Reading a Binder Site: Mutants Against a Molybdenum Cofactor Carrier

The target is a bacterial molybdenum cofactor carrier, and the binder is a small protein of 69 residues. Each mutant carries one or two edits to the template, our word for the best design so far; a mutant predicted to beat the template replaces it. All the structures and outcomes here are computed by a prediction model, and no experiment has tested them.

Target sequence: MKIISGGQTGADRAALDAARELELPHGGWLPRGRKTENGPLPRSYPLEELDSSEYRPRTEKNILASDGTLIVSFGPLRGGSALTESLARRHDRPCLHINLEETTDNQAVASIMAWLRRNRIATLNVAGPRASGEPRIYQAVLHLLKKISWQELDQGTAVPHHRIYKSL

Starting binder, the first template: QLSPAQRADEEAREAYRRYRREQGVDEDEEGDIEGQSPATRARIARLQQRVIQAYLRVAQERQQQQQQQ

Folding the sequences together gives this model.
């Protein structure tokens, strides 16, 4: 399992920090200049820059570079998180929204694990609000991802290799 | 009945949202604080920290309750 995000504050950063603590492969794409709302992302994060300094092309790139997108929020999707969901649907990519105002942590973990297995996700894009829009989101996403039994997914989701059509 | 931590969490979130609205930054995620004065940015940062700390206390209470079950 590889975790990617856009490298923004909030949900994006929590996903990268969770992957670091869990020793999972991680990365993603971010805007030119390593832009975030609170300054450039430290170079210690293994994310690649796009030529564009705009957030939307980065969001779309990460959706297309993943097998599915997990969006976490407190409440209905708004702004950039709503755009992420819209782009995933337009590109016919799996998308799961976890609204933490409507679900417990245990229910969220179960839903995410079932969704990851059903869609055979090996590269997961994680999205949600930035810290300024939702100050709770960093800690919530960090906690949520650390509750997932990633080892069980690797052992229980060892599916036959997909027919090699892009192995080259 | 809200616990003291739950009440503090609701109060901190309400204070943060109200102050952002008063300063004209109460939009979606794209309506951030980039155009605000240093004093306003500092006040927003302090309110953000209060929200974060209140949330952590609520999360800790939930974890303790789950461990007792």
């Amino acid at each position: 399992m590889k975790i990617i995000s856009g490298g923004q504050t909030g949900a994006d950063r929590a996903a990268l920090d969770a992957a670091r603590e869990l020793e999972l492969p991680h990365g993603g794409w971010l805007p030119r200049g390593r832009k975030t709302e609170n300054g450039p992302l430290p170079r210690s994060y293994p994310l690649e820059e796009l030529d564009s300094s705009e957030y939307r092309p980065r969001t779309e790139k990460n959706i297309l570079a993943s097998d599915g997108t997990l969006i976490v929020s407190f409440g209905p999707l708004r702004g950039g998180s709503a755009l992420t969901e819209s782009l995933a649907r337009r590109h016919d990519r799996p998308c799961l929204h976890i609204n933490l105002e409507e679900t417990t942590d245990n229910q969220a973990v179960a839903s995410i694990m079932a969704w990851l297995r059903r869609n055979r996700i090996a590269t997961l894009n994680v999205a949600g609000p930035r810290a300024s829009g939702e100050p709770r989101i960093y800690q919530a996403v960090l906690h949520l991802l650390k509750k997932i039994s990633w080892q069980e997914l690797d052992q229980g989701t060892a599916v036959p290799h997909h027919r090699i059509y892009k192995s080259l | 009945q809200l616990s003291p931590a739950q009440r503090a969490d609701e109060e901190a979130r309400e204070a943060y949202r109200r102050y952002r609205r008063e300063q004209g930054v109460d939009e979606d995620e794209e309506g951030d604080i980039e155009g605000q004065s240093p004093a306003t940015r500092a006040r927003i940062a302090r309110l953000q920290q209060r929200v974060i700390q209140a949330y952590l206390r609520v999360a800790q209470e939930r974890q303790q309750q789950q461990q007792q079950q």

The site poses a mixed chemical problem. The target offers positive charge at R78, R130, R136 and K147, negative charge at E37 and D105, an aromatic ring at F74, and a loop from A131 to P135 with exposed backbone. The binder meets it with two helices and the loop between them. In helix 1, R13 packs on target R136 despite the like charges, while Y16 and R20 hydrogen-bond to the backbone of S132. In the loop, E29 reaches G80 and R130. In helix 2, Q48, V51 and I52 pack on P135, and Y55 lies across F74, R136, Q139 and A140. For each mutant, try to answer the question before reading on.

1. Q: I need a binder at least as good as the template. Does the D9E/R13K mutant clear that bar? A: No, it is predicted to fall short, so the template stays. Both residues sit in helix 1 near target R136. D9 hardly makes contact there, whereas E9 forms a salt bridge. K13 keeps what R13 had: packing on R136, with like charges close together. The contacts don't explain the loss, and the two edits can't be separated.

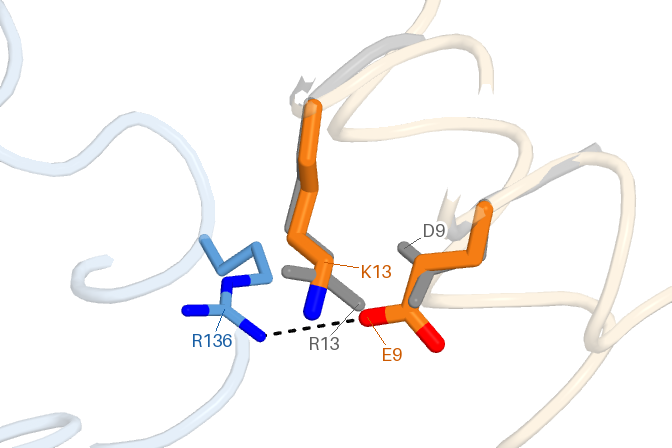
Close-up of R13K and D9E beside target R136, with the old side chains in gray, the new ones in orange and the target in blue. These views use one predicted model apiece and draw its polar contacts as dashes; the text counts only contacts that most of the models share.

2. Q: Which direction does the predicted affinity for the target move with R13H/E29Q? A: Sharply downward, and the template stays. R13 packs on R136 from helix 1. In the loop, E29 hydrogen-bonds to the backbone of G80 through its side chain and to R130 through its own backbone. The model can't place this mutant reliably, so there are no new contacts to read. Q29 gives up a negative charge near R130, which may contribute, but H13 could be equally to blame.

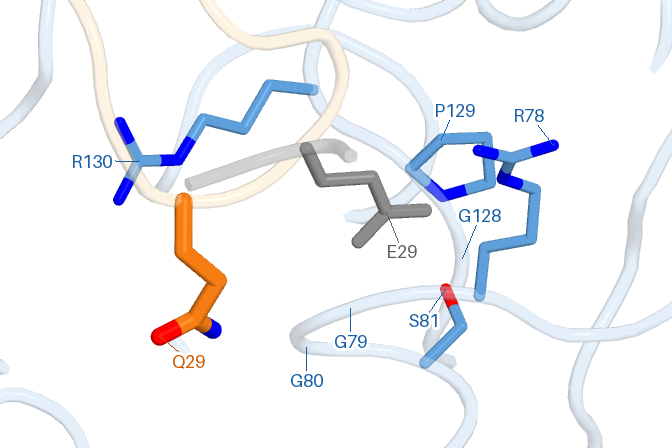
Close-up of E29Q, with target residues R78, G79, G80, S81, G128, P129 and R130.

3. Q: Does V51L improve predicted binding to the target? A: No, it makes it far worse, and the template stays. V51 sits in helix 2 and packs on P135 and R136. With L51 the binder's position becomes uncertain. This edit stands alone, so the predicted loss belongs to it. Leucine is also greasy but larger, so a likely reason is that this spot has little room to spare.

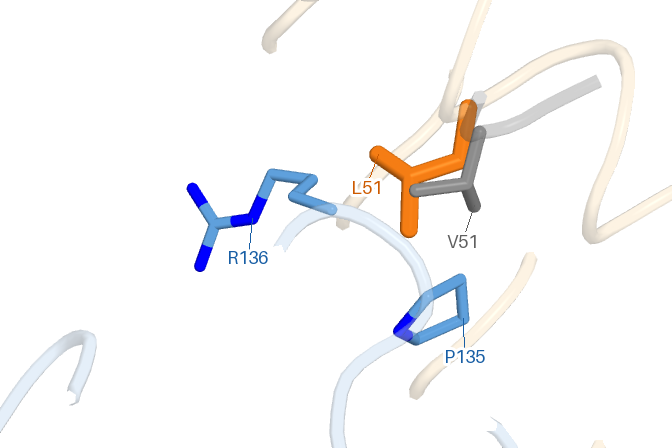
Close-up of V51L, with target residues P135 and R136.

4. Q: Is predicted binding to the target diminished in the R20F/Y55W mutant? A: Yes, diminished, and the template is kept. In helix 1, R20 hydrogen-bonds to the backbone of S132; F20 can't do this with its side chain and only grazes that residue. In helix 2, W55 still packs on F74, R136, Q139 and A140, as Y55 does. The lost hydrogen bond is the plainer suspect, though the larger ring at 55 isn't cleared.

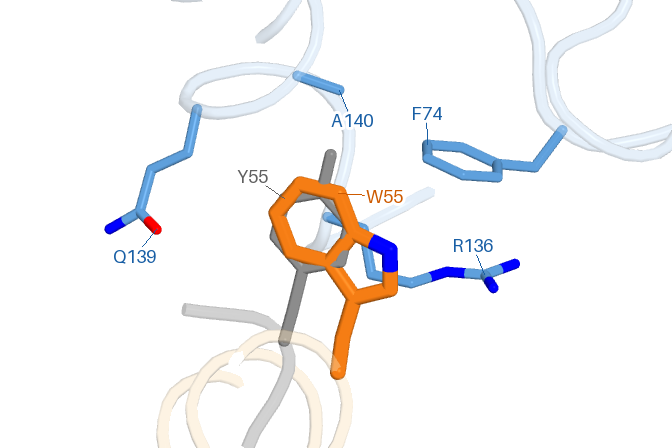
Close-up of Y55W, with target residues F74, R136, Q139 and A140.

5. Q: I need a binder at least as good as the template. Does the D9Q/R20Y mutant clear that bar? A: No, it is predicted to fall far short, and the template stays. D9 has only slight contact with R136, while R20 holds the backbone of S132. The mutant's pose is too uncertain to show what replaces them. Both edits change charge in helix 1, Q9 removing a negative and Y20 a positive, and either could matter.

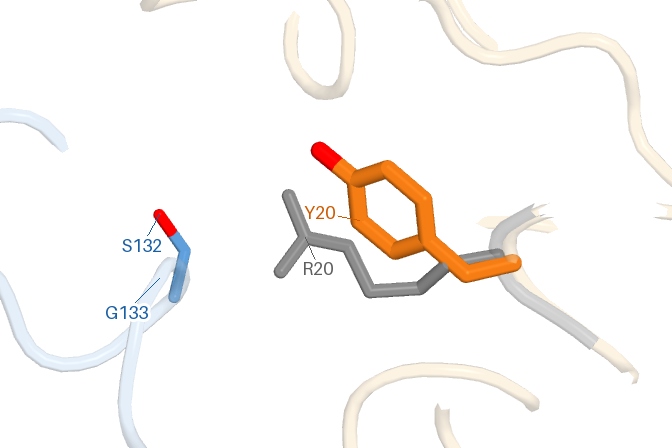
Close-up of R20Y, the mutant laid onto the earlier design's pose, with target residues S132 and G133.

6. Q: Which direction does the predicted affinity for the target move with G31I? A: Upward, so I31 joins the template. This loop residue touches the target only lightly, near R130 as glycine and near S132 as isoleucine. Around it, E27 now packs on R78 and E30 on R130, while E29 loses its backbone hydrogen bond to R130. Isoleucine is less flexible than glycine, so a steadier loop is a possible reason, but the contacts don't prove it.

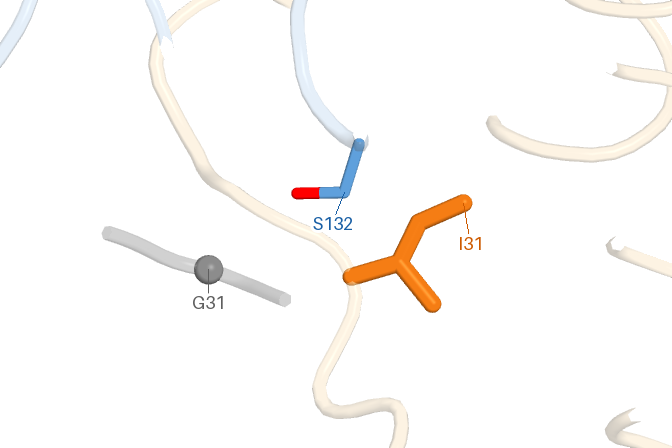
Close-up of G31I, the old binder laid onto the new pose, with target residue S132.

7. Q: Does E34R improve predicted binding to the target? A: No, it's roughly neutral, and the template stays. E34 lies in the loop, brushing T36, E37, N38 and G39. R34 reverses the charge but only skims E37, with no salt bridge in the model. Contact this light probably leaves the charge with little to do.

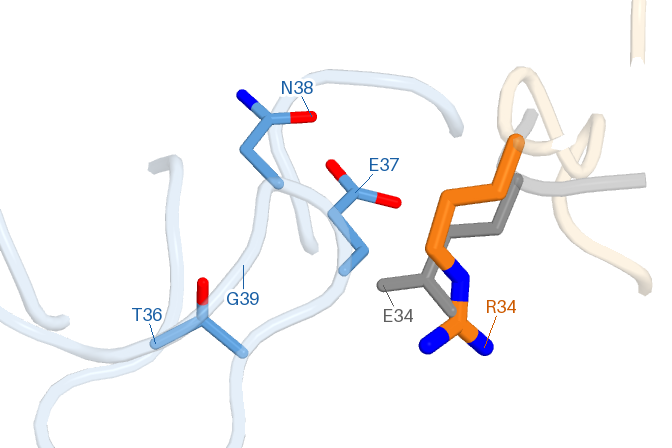
Close-up of E34R, with target residues T36, E37, N38 and G39.

8. Q: Is predicted binding to the target diminished in the D28E/Y55L mutant? A: Yes, severely, and the template stays. In the loop, D28 forms a salt bridge with R78; in helix 2, Y55 covers F74, R136, Q139 and A140. The model finds no dependable placement for the mutant. E28 keeps the negative charge, whereas L55 removes an aromatic ring, so L55 is the likelier cause, though the pair was never split.

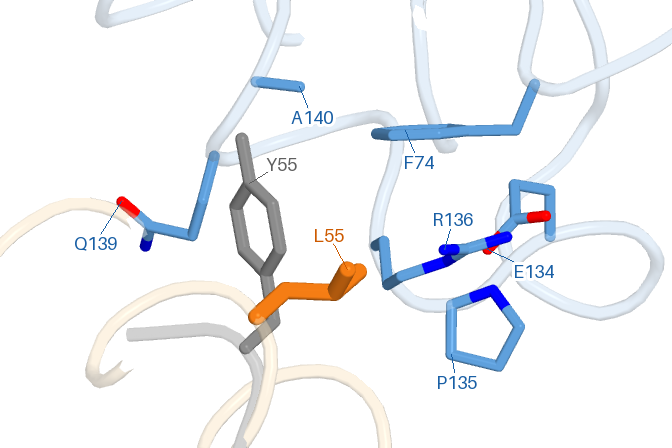
Close-up of Y55L, the mutant laid onto the earlier design's pose, with target residues F74, E134, P135, R136, Q139 and A140.

9. Q: I need a binder at least as good as the template. Does the A59L/Q66E mutant clear that bar? A: Yes, and it is predicted to surpass it, so both edits carry forward. They sit toward the end of helix 2. A59 has no lasting contact, while L59 packs on H143. Q66 only grazes N106 and K147, while E66 forms a salt bridge with K147. R62 also gains one with D105, though E27 no longer packs on R78. The added greasy and charged contacts fit the gain, but their shares are unknown.

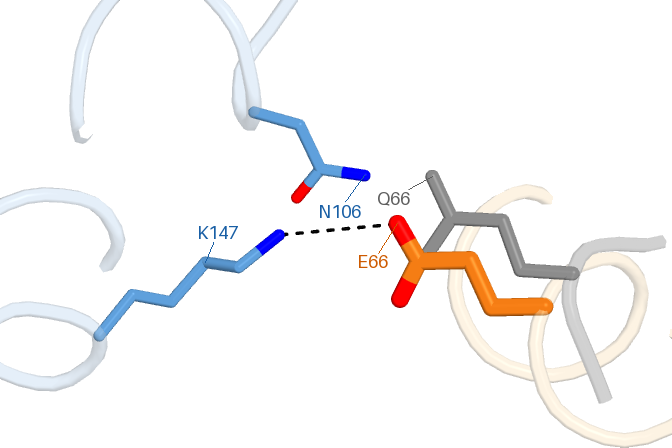
Close-up of Q66E, with target residues N106 and K147.

10. Q: Which direction does the predicted affinity for the target move with E34A? A: Nowhere; it stays put, and so does the template. E34 in the loop lightly touches E37, N38 and G39, and A34 keeps only a faint touch on E37. Since the glutamate was doing little, trimming it probably costs little.

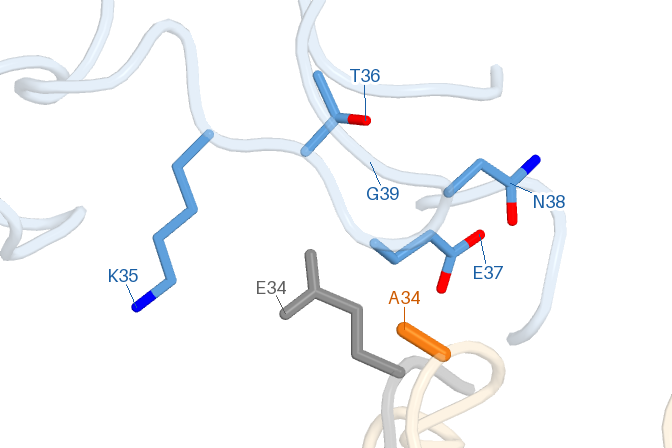
Close-up of E34A, with target residues K35, T36, E37, N38 and G39.

11. Q: Does I33T improve predicted binding to the target? A: No, it's roughly neutral, and the template is unchanged. I33, also in the loop, just grazes E37, and T33 has no lasting contact at all. Threonine is more polar, but with so little contact at stake the swap probably matters little.

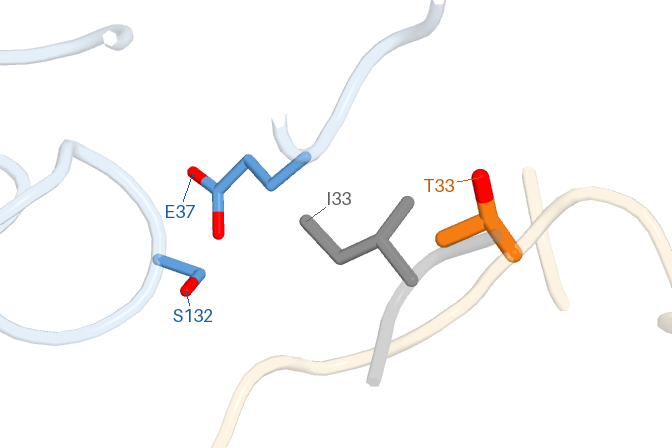
Close-up of I33T, with target residues E37 and S132.

12. Q: Is predicted binding to the target diminished in the E27F/Y55F mutant? A: No, it is undiminished, but it is no better either, so the template stays. In the loop, E27 has a salt bridge with R78, which F27 replaces with light touches on R78 and G133. In helix 2, F55 packs on the same four residues as Y55, and Q63 now packs on H143. F55 lacks only tyrosine's hydroxyl, which suggests the ring matters more there.

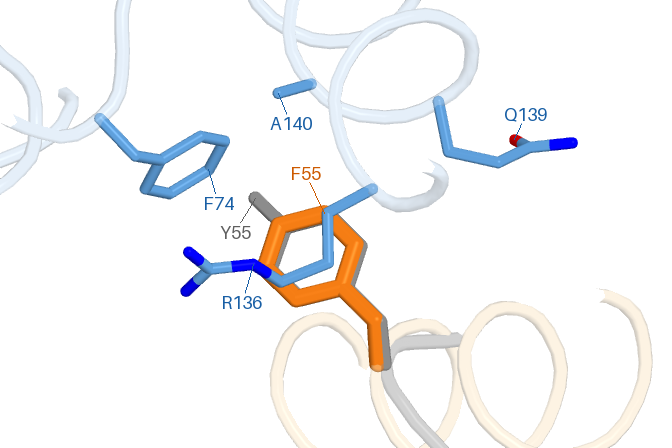
Close-up of Y55F, with target residues F74, R136, Q139 and A140.

13. Q: I need a binder at least as good as the template. Does the Y55D/L59Y mutant clear that bar? A: No, it is predicted to fall far short, and the template stays. Both edits are in helix 2, where Y55 covers F74, R136, Q139 and A140 and L59 packs on H143. The mutant has no trustworthy pose. D55 swaps a broad ring for a small charged group, a likely source of trouble, but Y59 may share the blame.

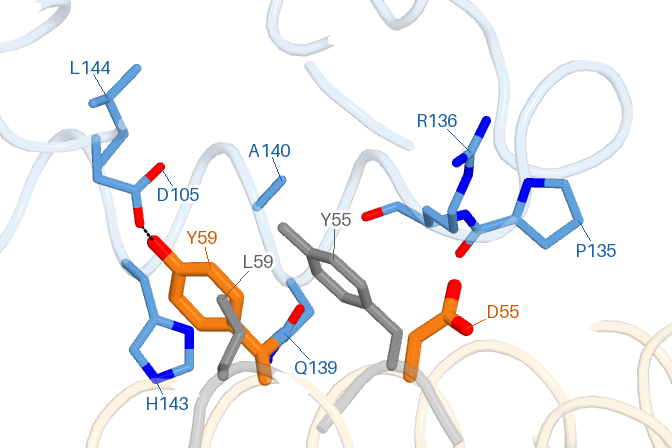
Close-up of Y55D and L59Y, with target residues D105, P135, R136, Q139, A140, H143 and L144.

14. Q: Which direction does the predicted affinity for the target move with I52A? A: Upward, and A52 enters the template. I52 packs on P135 from helix 2, while A52 only brushes P135 and Q139; Y55 also stops packing on Q139. The model therefore shows less contact alongside a better prediction, and the contacts don't explain why.

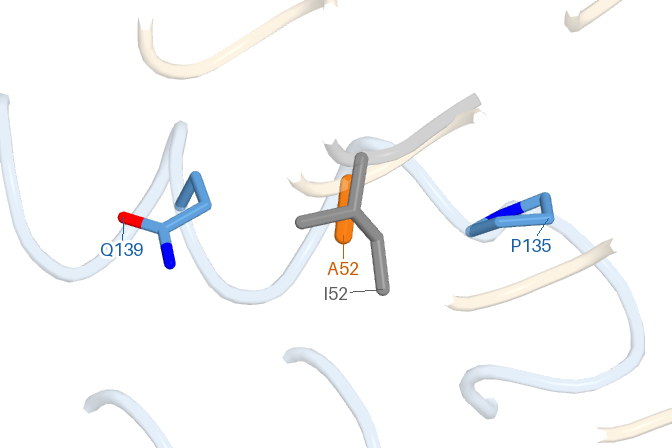
Close-up of I52A, with target residues P135 and Q139.

15. Q: Does R20K/Q63E improve predicted binding to the target? A: Yes, and both edits carry forward. In helix 1, K20 loses the hydrogen bond that R20 made to the backbone of S132. In helix 2, Q63 barely reaches H143, while E63 both packs on it and hydrogen-bonds to it. In the loop, E30 now packs on G133. The new hold on H143 may outweigh the loss at 20, but the edits were not tried apart.

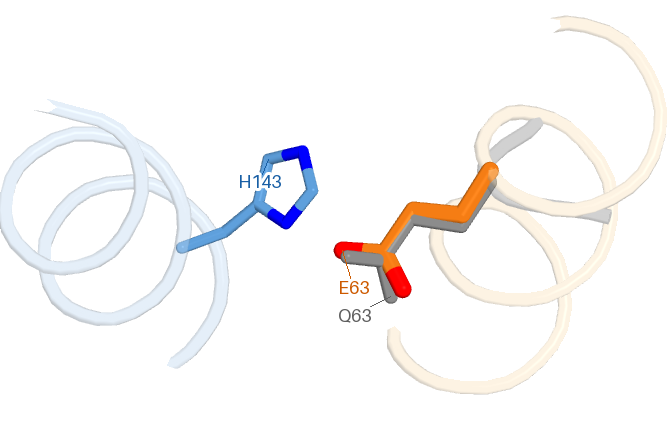
Close-up of Q63E, with target residue H143.

16. Q: Is predicted binding to the target diminished in the E27P/E34I mutant? A: No; it is enhanced, and both edits join the template. Both are in the loop. Position 27 has no lasting contact before or after. E34 only skims K35, T36 and E37, while I34 packs on E37 and N38. K20 now hydrogen-bonds to the backbone of S132, and the backbone of D28 to R78, while E30 stops packing on S132 and G133. The greasy contact at 34 may help, though P27 could also contribute by stiffening the loop.

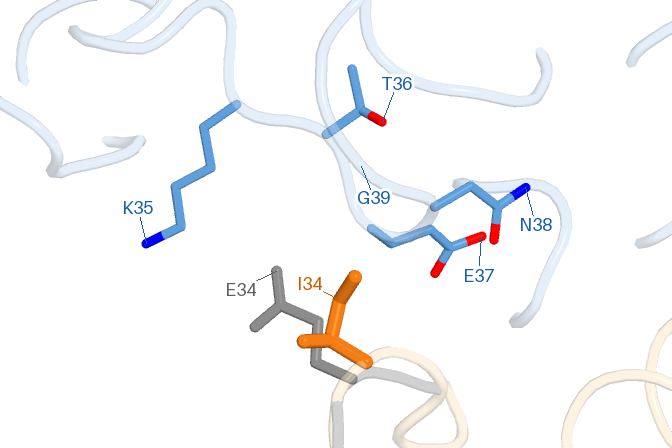
Close-up of E34I, with target residues K35, T36, E37, N38 and G39.

17. Q: I need a binder at least as good as the template. Does the E30Q/Y55R mutant clear that bar? A: No, it is predicted to fall far short, and the template stands. In the loop, E30 packs on R130 and forms a salt bridge with it; in helix 2, Y55 packs on F74, R136 and A140. The mutant can't be placed with confidence. Q30 gives up the charge that pairs with R130, and R55 brings a positive charge toward R136. Either could hurt.

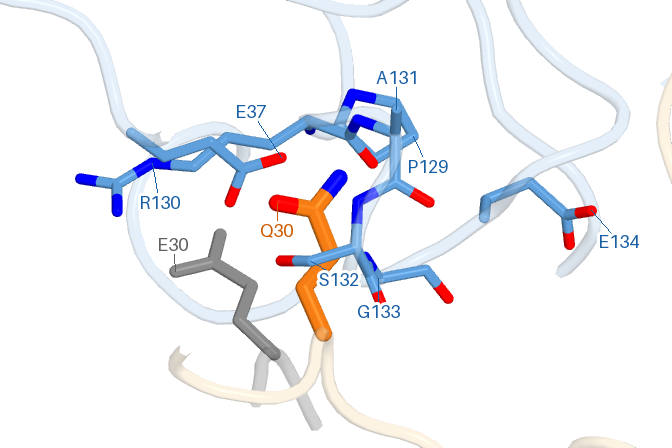
Close-up of E30Q, the mutant laid onto the earlier design's pose, with target residues E37, P129, R130, A131, S132, G133 and E134.

The best design overall is the template formed by the E27P/E34I mutant. It carries R20K, E27P, G31I, E34I, I52A, A59L, Q63E and Q66E, and is predicted to bind far better than the starting binder.

Final binder: QLSPAQRADEEAREAYRRYKREQGVDPDEEIDIIGQSPATRARIARLQQRVAQAYLRVLQEREQQEQQQ

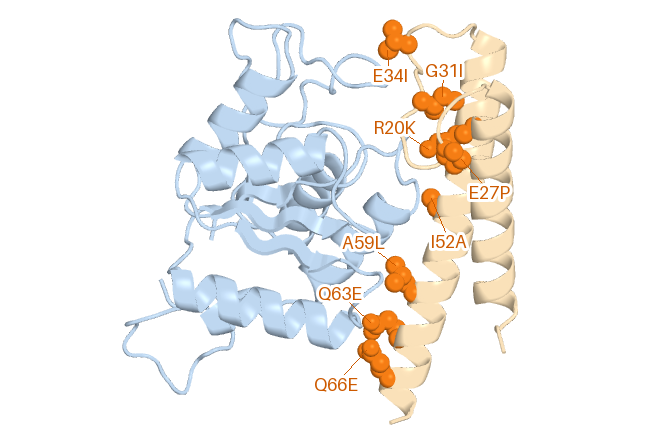
The whole final complex, with the target in pale blue, the binder in pale orange and the side chains that differ from the start as orange spheres.

What does this target want from a binder? At the center of helix 2, the predictions favor an aromatic ring at 55, over F74 and R136. Tyrosine is the safe choice and phenylalanine seems tolerated; tryptophan sat in a weaker pair, and leucine, aspartate and arginine all sat in pairs that failed badly. Position 51 favors valine, and the larger leucine is best avoided. Alanine is favored at 52, for reasons the contacts leave open.

Farther along helix 2, the predictions favor leucine at 59 and glutamates at 63 and 66, facing H143 and K147, with R62 near D105. In helix 1, position 20 favors a long, positively charged side chain that can reach the backbone of S132; both aromatic replacements sat in losing pairs. Keeping R13 is prudent, as lysine and histidine also appeared only in losing pairs.

In the loop, acids at 26, 28, 29 and 30 suit R78 and R130, and losing the charge at 29 or 30 looks risky, though neither was tested alone. Isoleucine is favored at 31. Position 34 tolerates several side chains, with isoleucine in the best pair, and position 33 seems forgiving. Above all, the predictions favor matching charge to charge at the rim, keeping the ring at 55, and not assuming that more contact means a better binder.